The target is Recombination protein U from Mollyvirus.

Target sequence: MAMEGAKYGKKREGEVKPQLAKIFEKEGFVFHELPDTFRARGVRMPAQPSDFIVFFEAMSGFYLEFKVASDENRWTNNGLQKKQWETICDCKRTGAMYFVLIECTQNKCWYLTPGNFLHDFEEENKTKSINWKHFKEFQIDSLTQIPDKVFETVSANEANTSSKGV

Starting minibinder: MSKKKEKVVRKYEGLRLFLHGQAIKLSGGKSPEELAERLKSIDAYLDSWFDEKWEEVEEEERQ

Predicted starting complex, target first:
């Protein structure tokens, strides 16, 4: 690791954000960064559910969080802020979609991880720690694969439930 | 109204519908007061966002 973890993570967010915007907007999505607590003209904003929202139609979309993880062996749910974790739990309960895009520096790959997976693993195993071997099915080789991966998840959910909110 | 201003309005409407819809969807089991506060926060953000983007377009069109 060539840089401090928090400093590197902030740098990577700045590099990845415009790439995500271009990728999603090319596919017809609205990609929008949510404000932090002091951006809205001095209006104090509450903690936000995620870094980004992404939606195709007014009522269809998902939350997207980006994280850089540098641990050799595992992810930890402690890497998520309280509001982010609460939103993952709310999405699990309601059927809304939440993805955590993880850049794993040790494996030099990306995981487009459903929030439901993080939630269910912690519930079933009573641990916040998840070995990278459990993320294999979420691995993507490039950010350009993200829209197709999301569409696959949406299609699978629709086939299983035959229902959507709204 | 210019086409650029129409785009700002259309994006504002999409953001409002999505953010309000999600807040309502996720409010099950939570107090009506908590939902009302979240909707107020969303609207405050959207008003600030709209004013900023509208002013950006007006500045560009004065150039």

All structures and outcomes here are computed predictions, not measurements.

## Candidate 1: L26Q

What happens when L26Q puts a polar side chain on the binder's first helix? The candidate scores far below the starting design, our first baseline. Binder Leu26 rests against target Tyr63, Asp90 and Thr94, with a backbone hydrogen bond to Arg93. With glutamine, the binder cannot be reliably placed, perhaps because an amide is costly to bury here. Leucine stays.

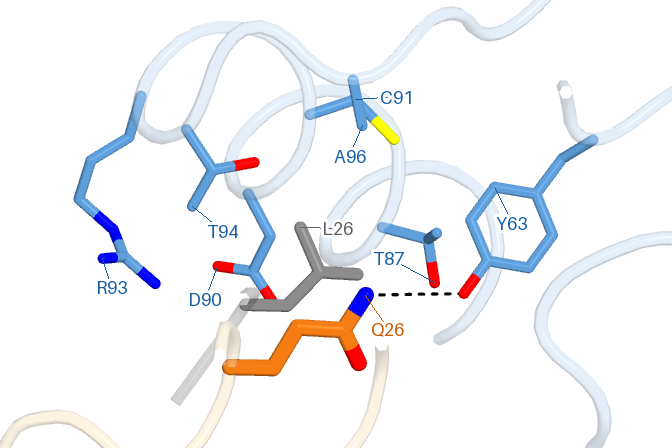
L26Q near target Tyr63, Asp90 and Thr94, with the old side chain gray, the new one orange and target residues blue. Throughout, dashed lines are the polar contacts of just the one model drawn; the description keeps to bonds found in a majority of the models.

## Candidate 2: S48Y

Does a larger side chain on the second helix, S48Y, make a difference? Predicted binding is about the same. Serine only grazes target Ala40 and Arg41, while tyrosine lies against Ala40 and Met45. Elsewhere, binder Arg38 gains a salt bridge to target Asp90, and binder Tyr45 reaches target Leu34. The added contacts bring no clear benefit, and the baseline stands.

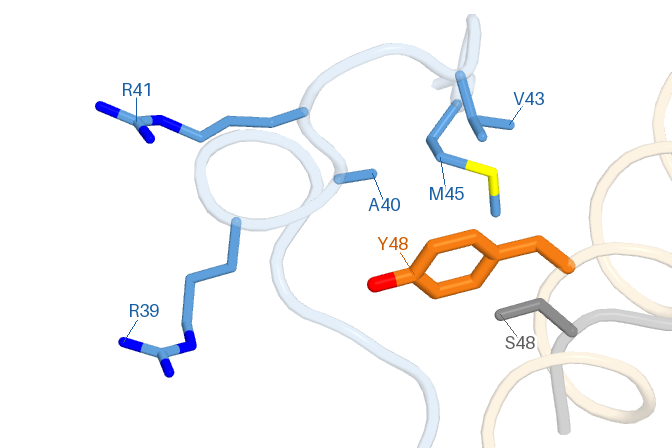
S48Y beside target Ala40, Arg41 and Met45.

## Candidate 3: K30M and Y45K

What about K30M in the binder's loop, with Y45K in its second helix? Predicted binding is far weaker, and both are dropped. In the baseline, binder Lys30 forms a salt bridge with target Asp90, though near the like-charged Arg93. Binder Tyr45 hydrogen-bonds to target His32 and leans on Pro35 and Met45. The candidate has no dependable bound arrangement, and losing either the charge or the ring could be responsible.

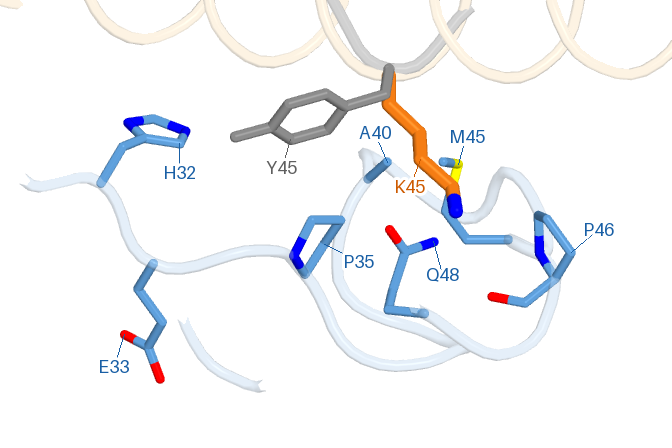
Y45K laid onto the earlier design's pose, near target His32, Pro35 and Met45.

## Candidate 4: P32D

How does the binder respond to P32D, early in its second helix? It scores above the baseline, and the edit is carried forward. Neither proline nor aspartate keeps in steady touch with the target, so contacts do not explain the gain. Aspartate often suits the start of a helix, which makes an effect on the binder's own fold possible.

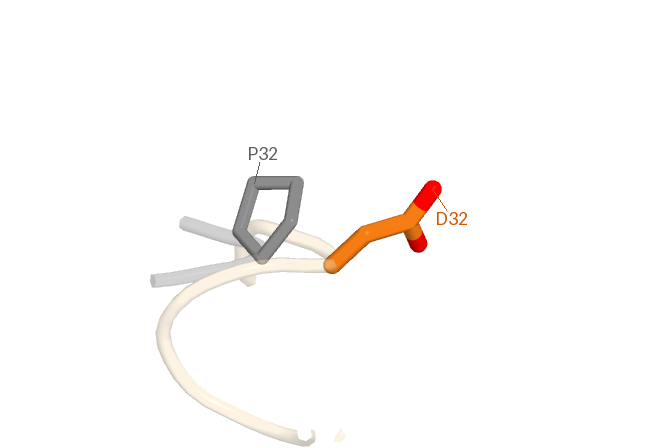
P32D, with no target residue close enough to be drawn.

## Candidate 5: Q22L

And if Q22L makes the first helix more hydrophobic? This candidate is predicted to bind far worse, so glutamine remains. Binder Gln22 sits against target Tyr63, whereas the leucine version yields no convincing complex. Leucine's branched end may fit poorly where a longer, more flexible side chain can lie along the ring.

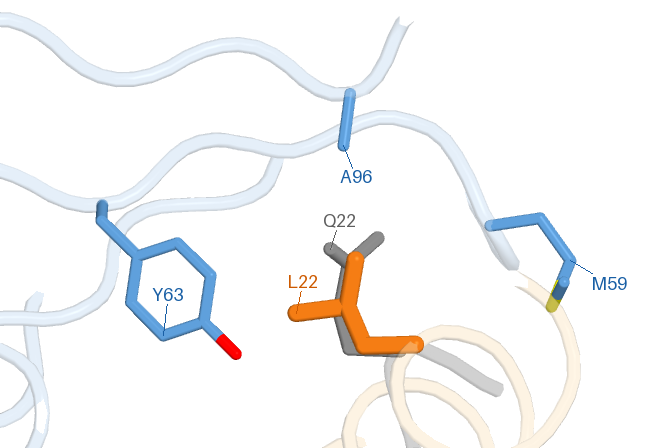
Q22L near target Met59, Tyr63 and Ala96.

## Candidate 6: K30N and S48K

What follows when K30N and S48K move a positive charge from the loop to the second helix? The pair scores far below the baseline and is discarded. Asparagine cannot form binder Lys30's salt bridge to target Asp90, while binder Ser48 has no lasting contact to lose. No trustworthy placement emerges. Suspicion again falls on losing Lys30, but the new lysine might also repel target Arg41.

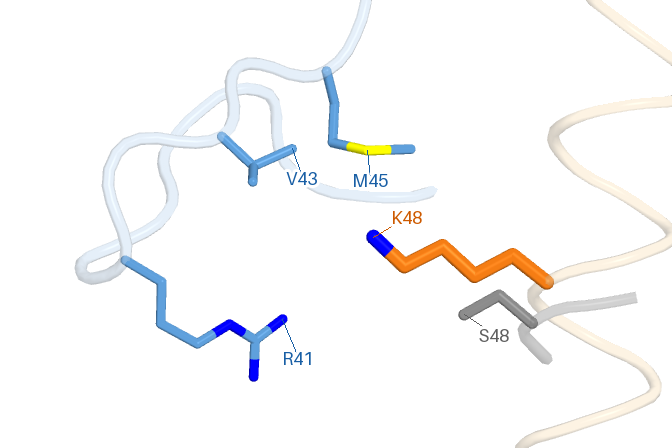
S48K near target Arg41, Val43 and Met45.

## Candidate 7: L15Y, K25Q and Y45L

How do L15Y, K25Q and Y45L, spread over both helices, fare together? Predicted binding is much weaker, and none is kept. In the baseline, binder Leu15 meets target His32 and Phe55, binder Lys25 meets target Met59, Thr94 and Ala96, and binder Tyr45 makes a hydrogen bond to target His32 that leucine cannot. The candidate's position on the target is uncertain, and no single edit can be blamed.

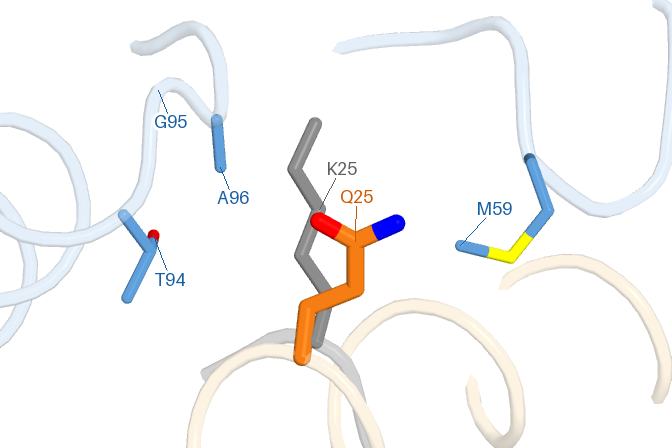
K25Q laid onto the earlier design's pose, near target Met59, Thr94 and Ala96.

## Candidate 8: L17D

What does L17D do by trading a first-helix leucine for an acid? The candidate is predicted to bind better and becomes the baseline. Leucine contacts target Ala58, while aspartate merely brushes Met59, so the contacts offer little explanation. This position may be exposed enough to prefer a side chain that water can solvate.

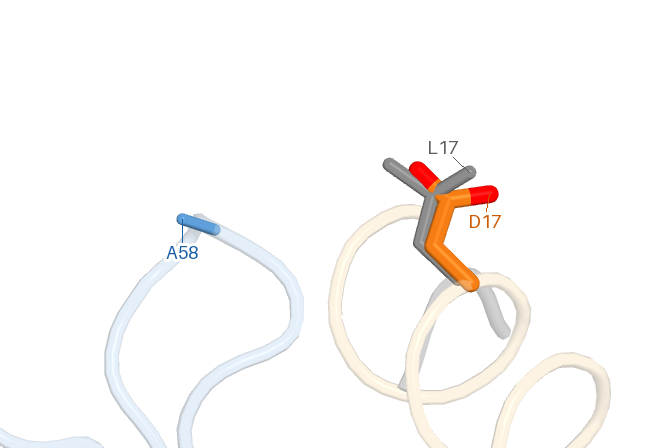
L17D beside target Ala58.

## Candidate 9: K25H

Where does K25H, on the same helix, leave the design? It scores far below the baseline, and lysine is retained. Both side chains lie against target Thr94 and Ala96, and histidine even adds hydrogen bonds to Thr94, including its backbone. The contacts leave the loss unexplained: extra hydrogen bonds do not guarantee a better prediction.

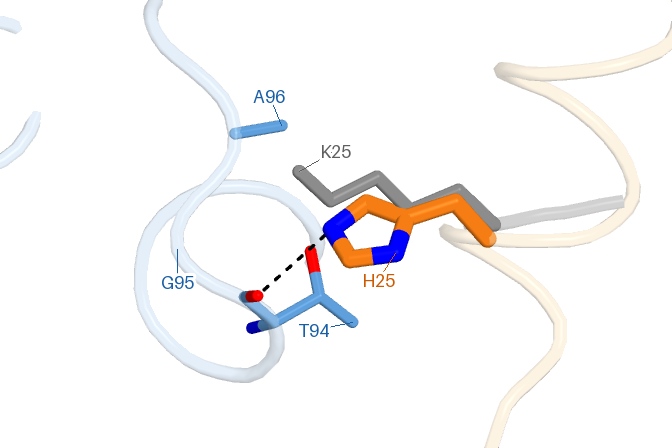
K25H near target Thr94, Gly95 and Ala96.

## Candidate 10: K11N, S48E and D51V

What comes of K11N in the first helix, with S48E and D51V in the second? The candidate is predicted to bind much worse and is set aside. Binder Lys11 touches and hydrogen-bonds to target His32, while binder Ser48 and Asp51 only skim the target loop around Arg41. After the edits, no reliable complex appears. Asparagine may be too short to reach His32, but its effect is not isolated.

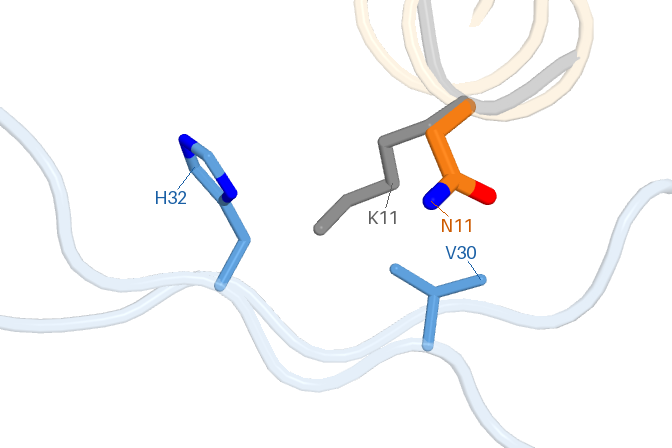
K11N laid onto the earlier design's pose, near target Val30 and His32.

## Candidate 11: L19M, Q22M and S48Y

What if L19M and Q22M place methionines on the first helix, alongside S48Y? Predicted binding is stronger, and all three enter the baseline. Binder Met19 keeps leucine's contact with target Ile53, binder Met22 keeps target Tyr63 and adds Ala96, and binder Tyr48 settles against target Ala40. Unbranched methionine may adapt at position 22 where leucine cannot. Since S48Y alone is neutral in an earlier baseline, the methionines plausibly contribute, though their shares are unknown.

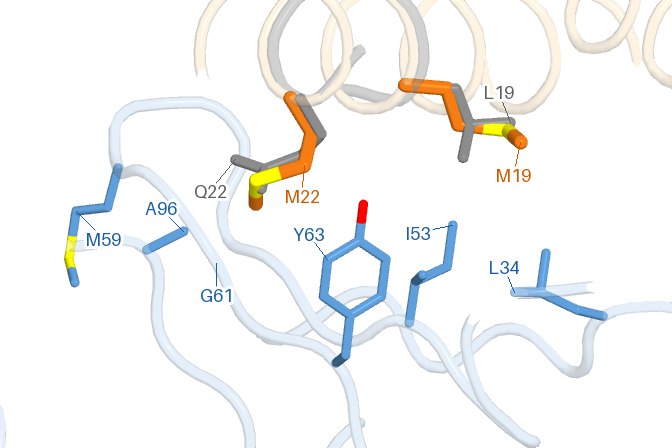
Q22M and L19M near target Ile53, Tyr63 and Ala96.

## Candidate 12: M22Q and Y48E

How does restoring glutamine with M22Q combine with Y48E? The candidate scores below the baseline, and neither edit is adopted. Binder Gln22 holds target Tyr63 but gives up Ala96. Binder Glu48 still meets target Ala40 and adds a hydrogen bond to Arg41's backbone, while binder Arg38 loses its salt bridge to target Asp90. The losses may outweigh the new bond.

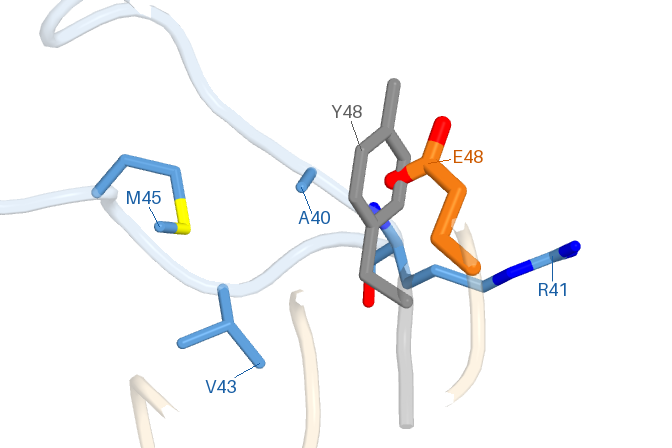
Y48E beside target Ala40 and Arg41.

## Candidate 13: K25I

Does it matter if K25I removes a charge from the first helix? Predicted binding is essentially unchanged, so lysine stays. Isoleucine contacts target Met59 in place of Thr94 and Ala96, and binder Met22 also loses target Ala96. The charge therefore seems dispensable, and histidine's poor showing may instead reflect its ring.

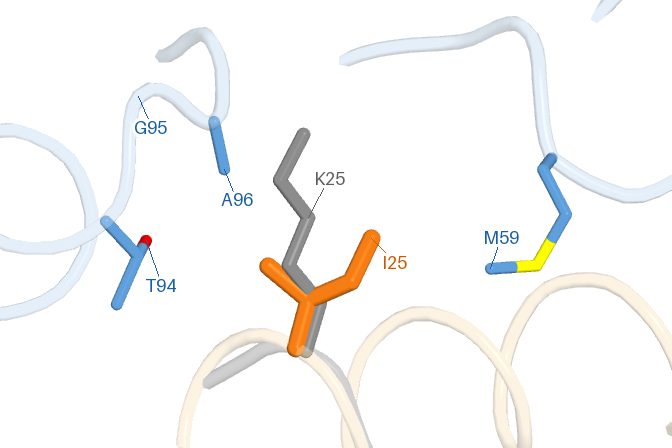
K25I near target Met59, Thr94 and Ala96.

## Candidate 14: G28I and R38E

What happens with G28I in the loop and a charge reversal, R38E, in the second helix? The pair scores above the baseline and is carried forward. Binder Ile28 preserves glycine's backbone hydrogen bond to target Arg93. Binder Arg38 pairs with target Asp90 but sits near positive Lys83, whereas glutamate forms a salt bridge with that lysine. Binder Tyr45 also gains target Leu34. Charge matching is a tempting explanation, but the edits arrive together.

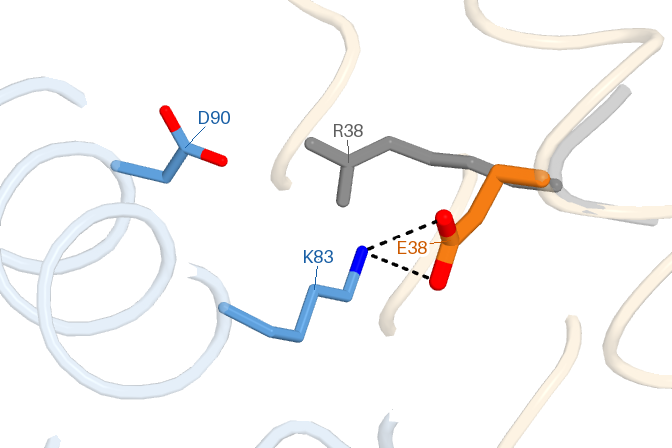
R38E near target Lys83 and Asp90.

## Candidate 15: L26E

How does an acid fare late in the first helix, with L26E? Predicted binding is far weaker, and the baseline holds. Glutamate gains a hydrogen bond to target Tyr63, but loses leucine's contacts with Cys91 and Thr94 and brings negative charge close to Asp90. Because neutral glutamine also fares badly, lost hydrophobic packing is a likelier common cause than repulsion.

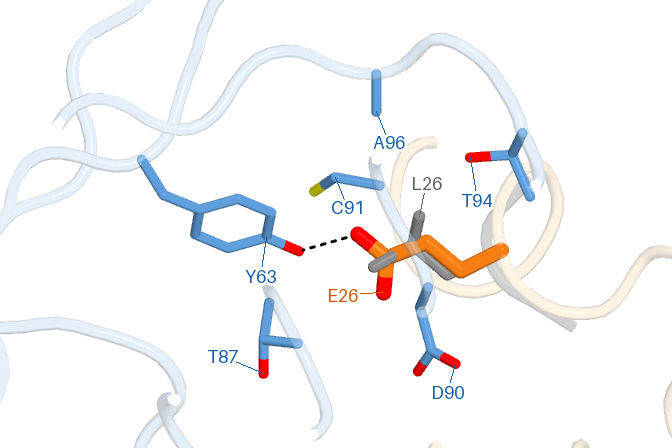
L26E among target Tyr63, Asp90, Cys91 and Thr94.

## Candidate 16: E38K

And if E38K makes binder position 38 positive again? The candidate scores about level with the baseline, which keeps glutamate. The salt bridge to target Lys83 gives way to neighboring like charges, and binder Tyr45 loses target Leu34. That bridge apparently matters little, which points toward G28I for the earlier gain without proving it.

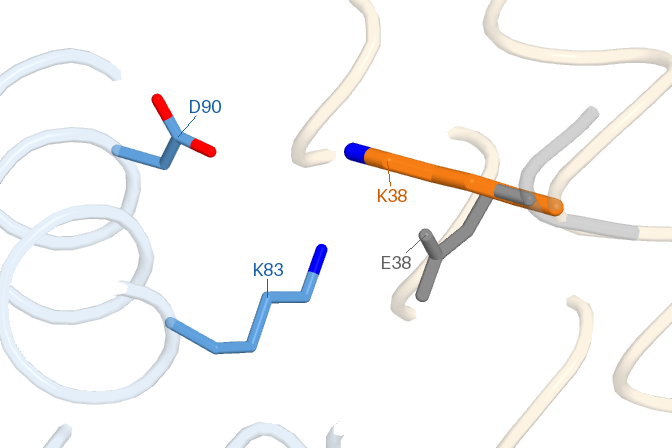
E38K near target Lys83 and Asp90.

## What this target wants

Candidate 14 is the best design and is predicted to bind far better than the start. It carries L17D, L19M, Q22M, G28I, P32D, R38E and S48Y.

Final sequence: MSKKKEKVVRKYEGLRDFMHGMAIKLSIGKSDEELAEELKSIDAYLDYWFDEKWEEVEEEERQ

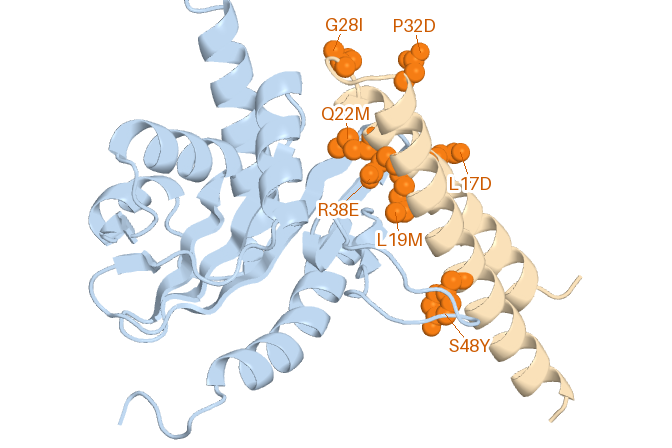
The final complex, with the target pale blue, the binder pale orange and side chains that differ from the start as orange spheres.

The predictions favor a hydrophobic face on the binder's first helix. Its Leu15, Phe18 and Met19 cover target His32, Ile53 and Phe55, while its Met22 and Leu26 meet target Tyr63 and the surface around Thr94. The clearest preferences are leucine over polar side chains at binder position 26, and a long, flexible side chain at 22. Avoid leucine at 22 and histidine at 25, where lysine and isoleucine both serve.

The predictions also favor keeping binder Lys11 and Tyr45 against target His32, and binder Lys30 paired with target Asp90, although that evidence comes only from combined edits. Aspartate is favored at binder positions 17 and 32 for reasons the contacts do not reveal, and isoleucine at 28 may help. Binder position 38 accepts either charge, and 48 takes serine or tyrosine, so an added contact alone is a poor guide to stronger predicted binding.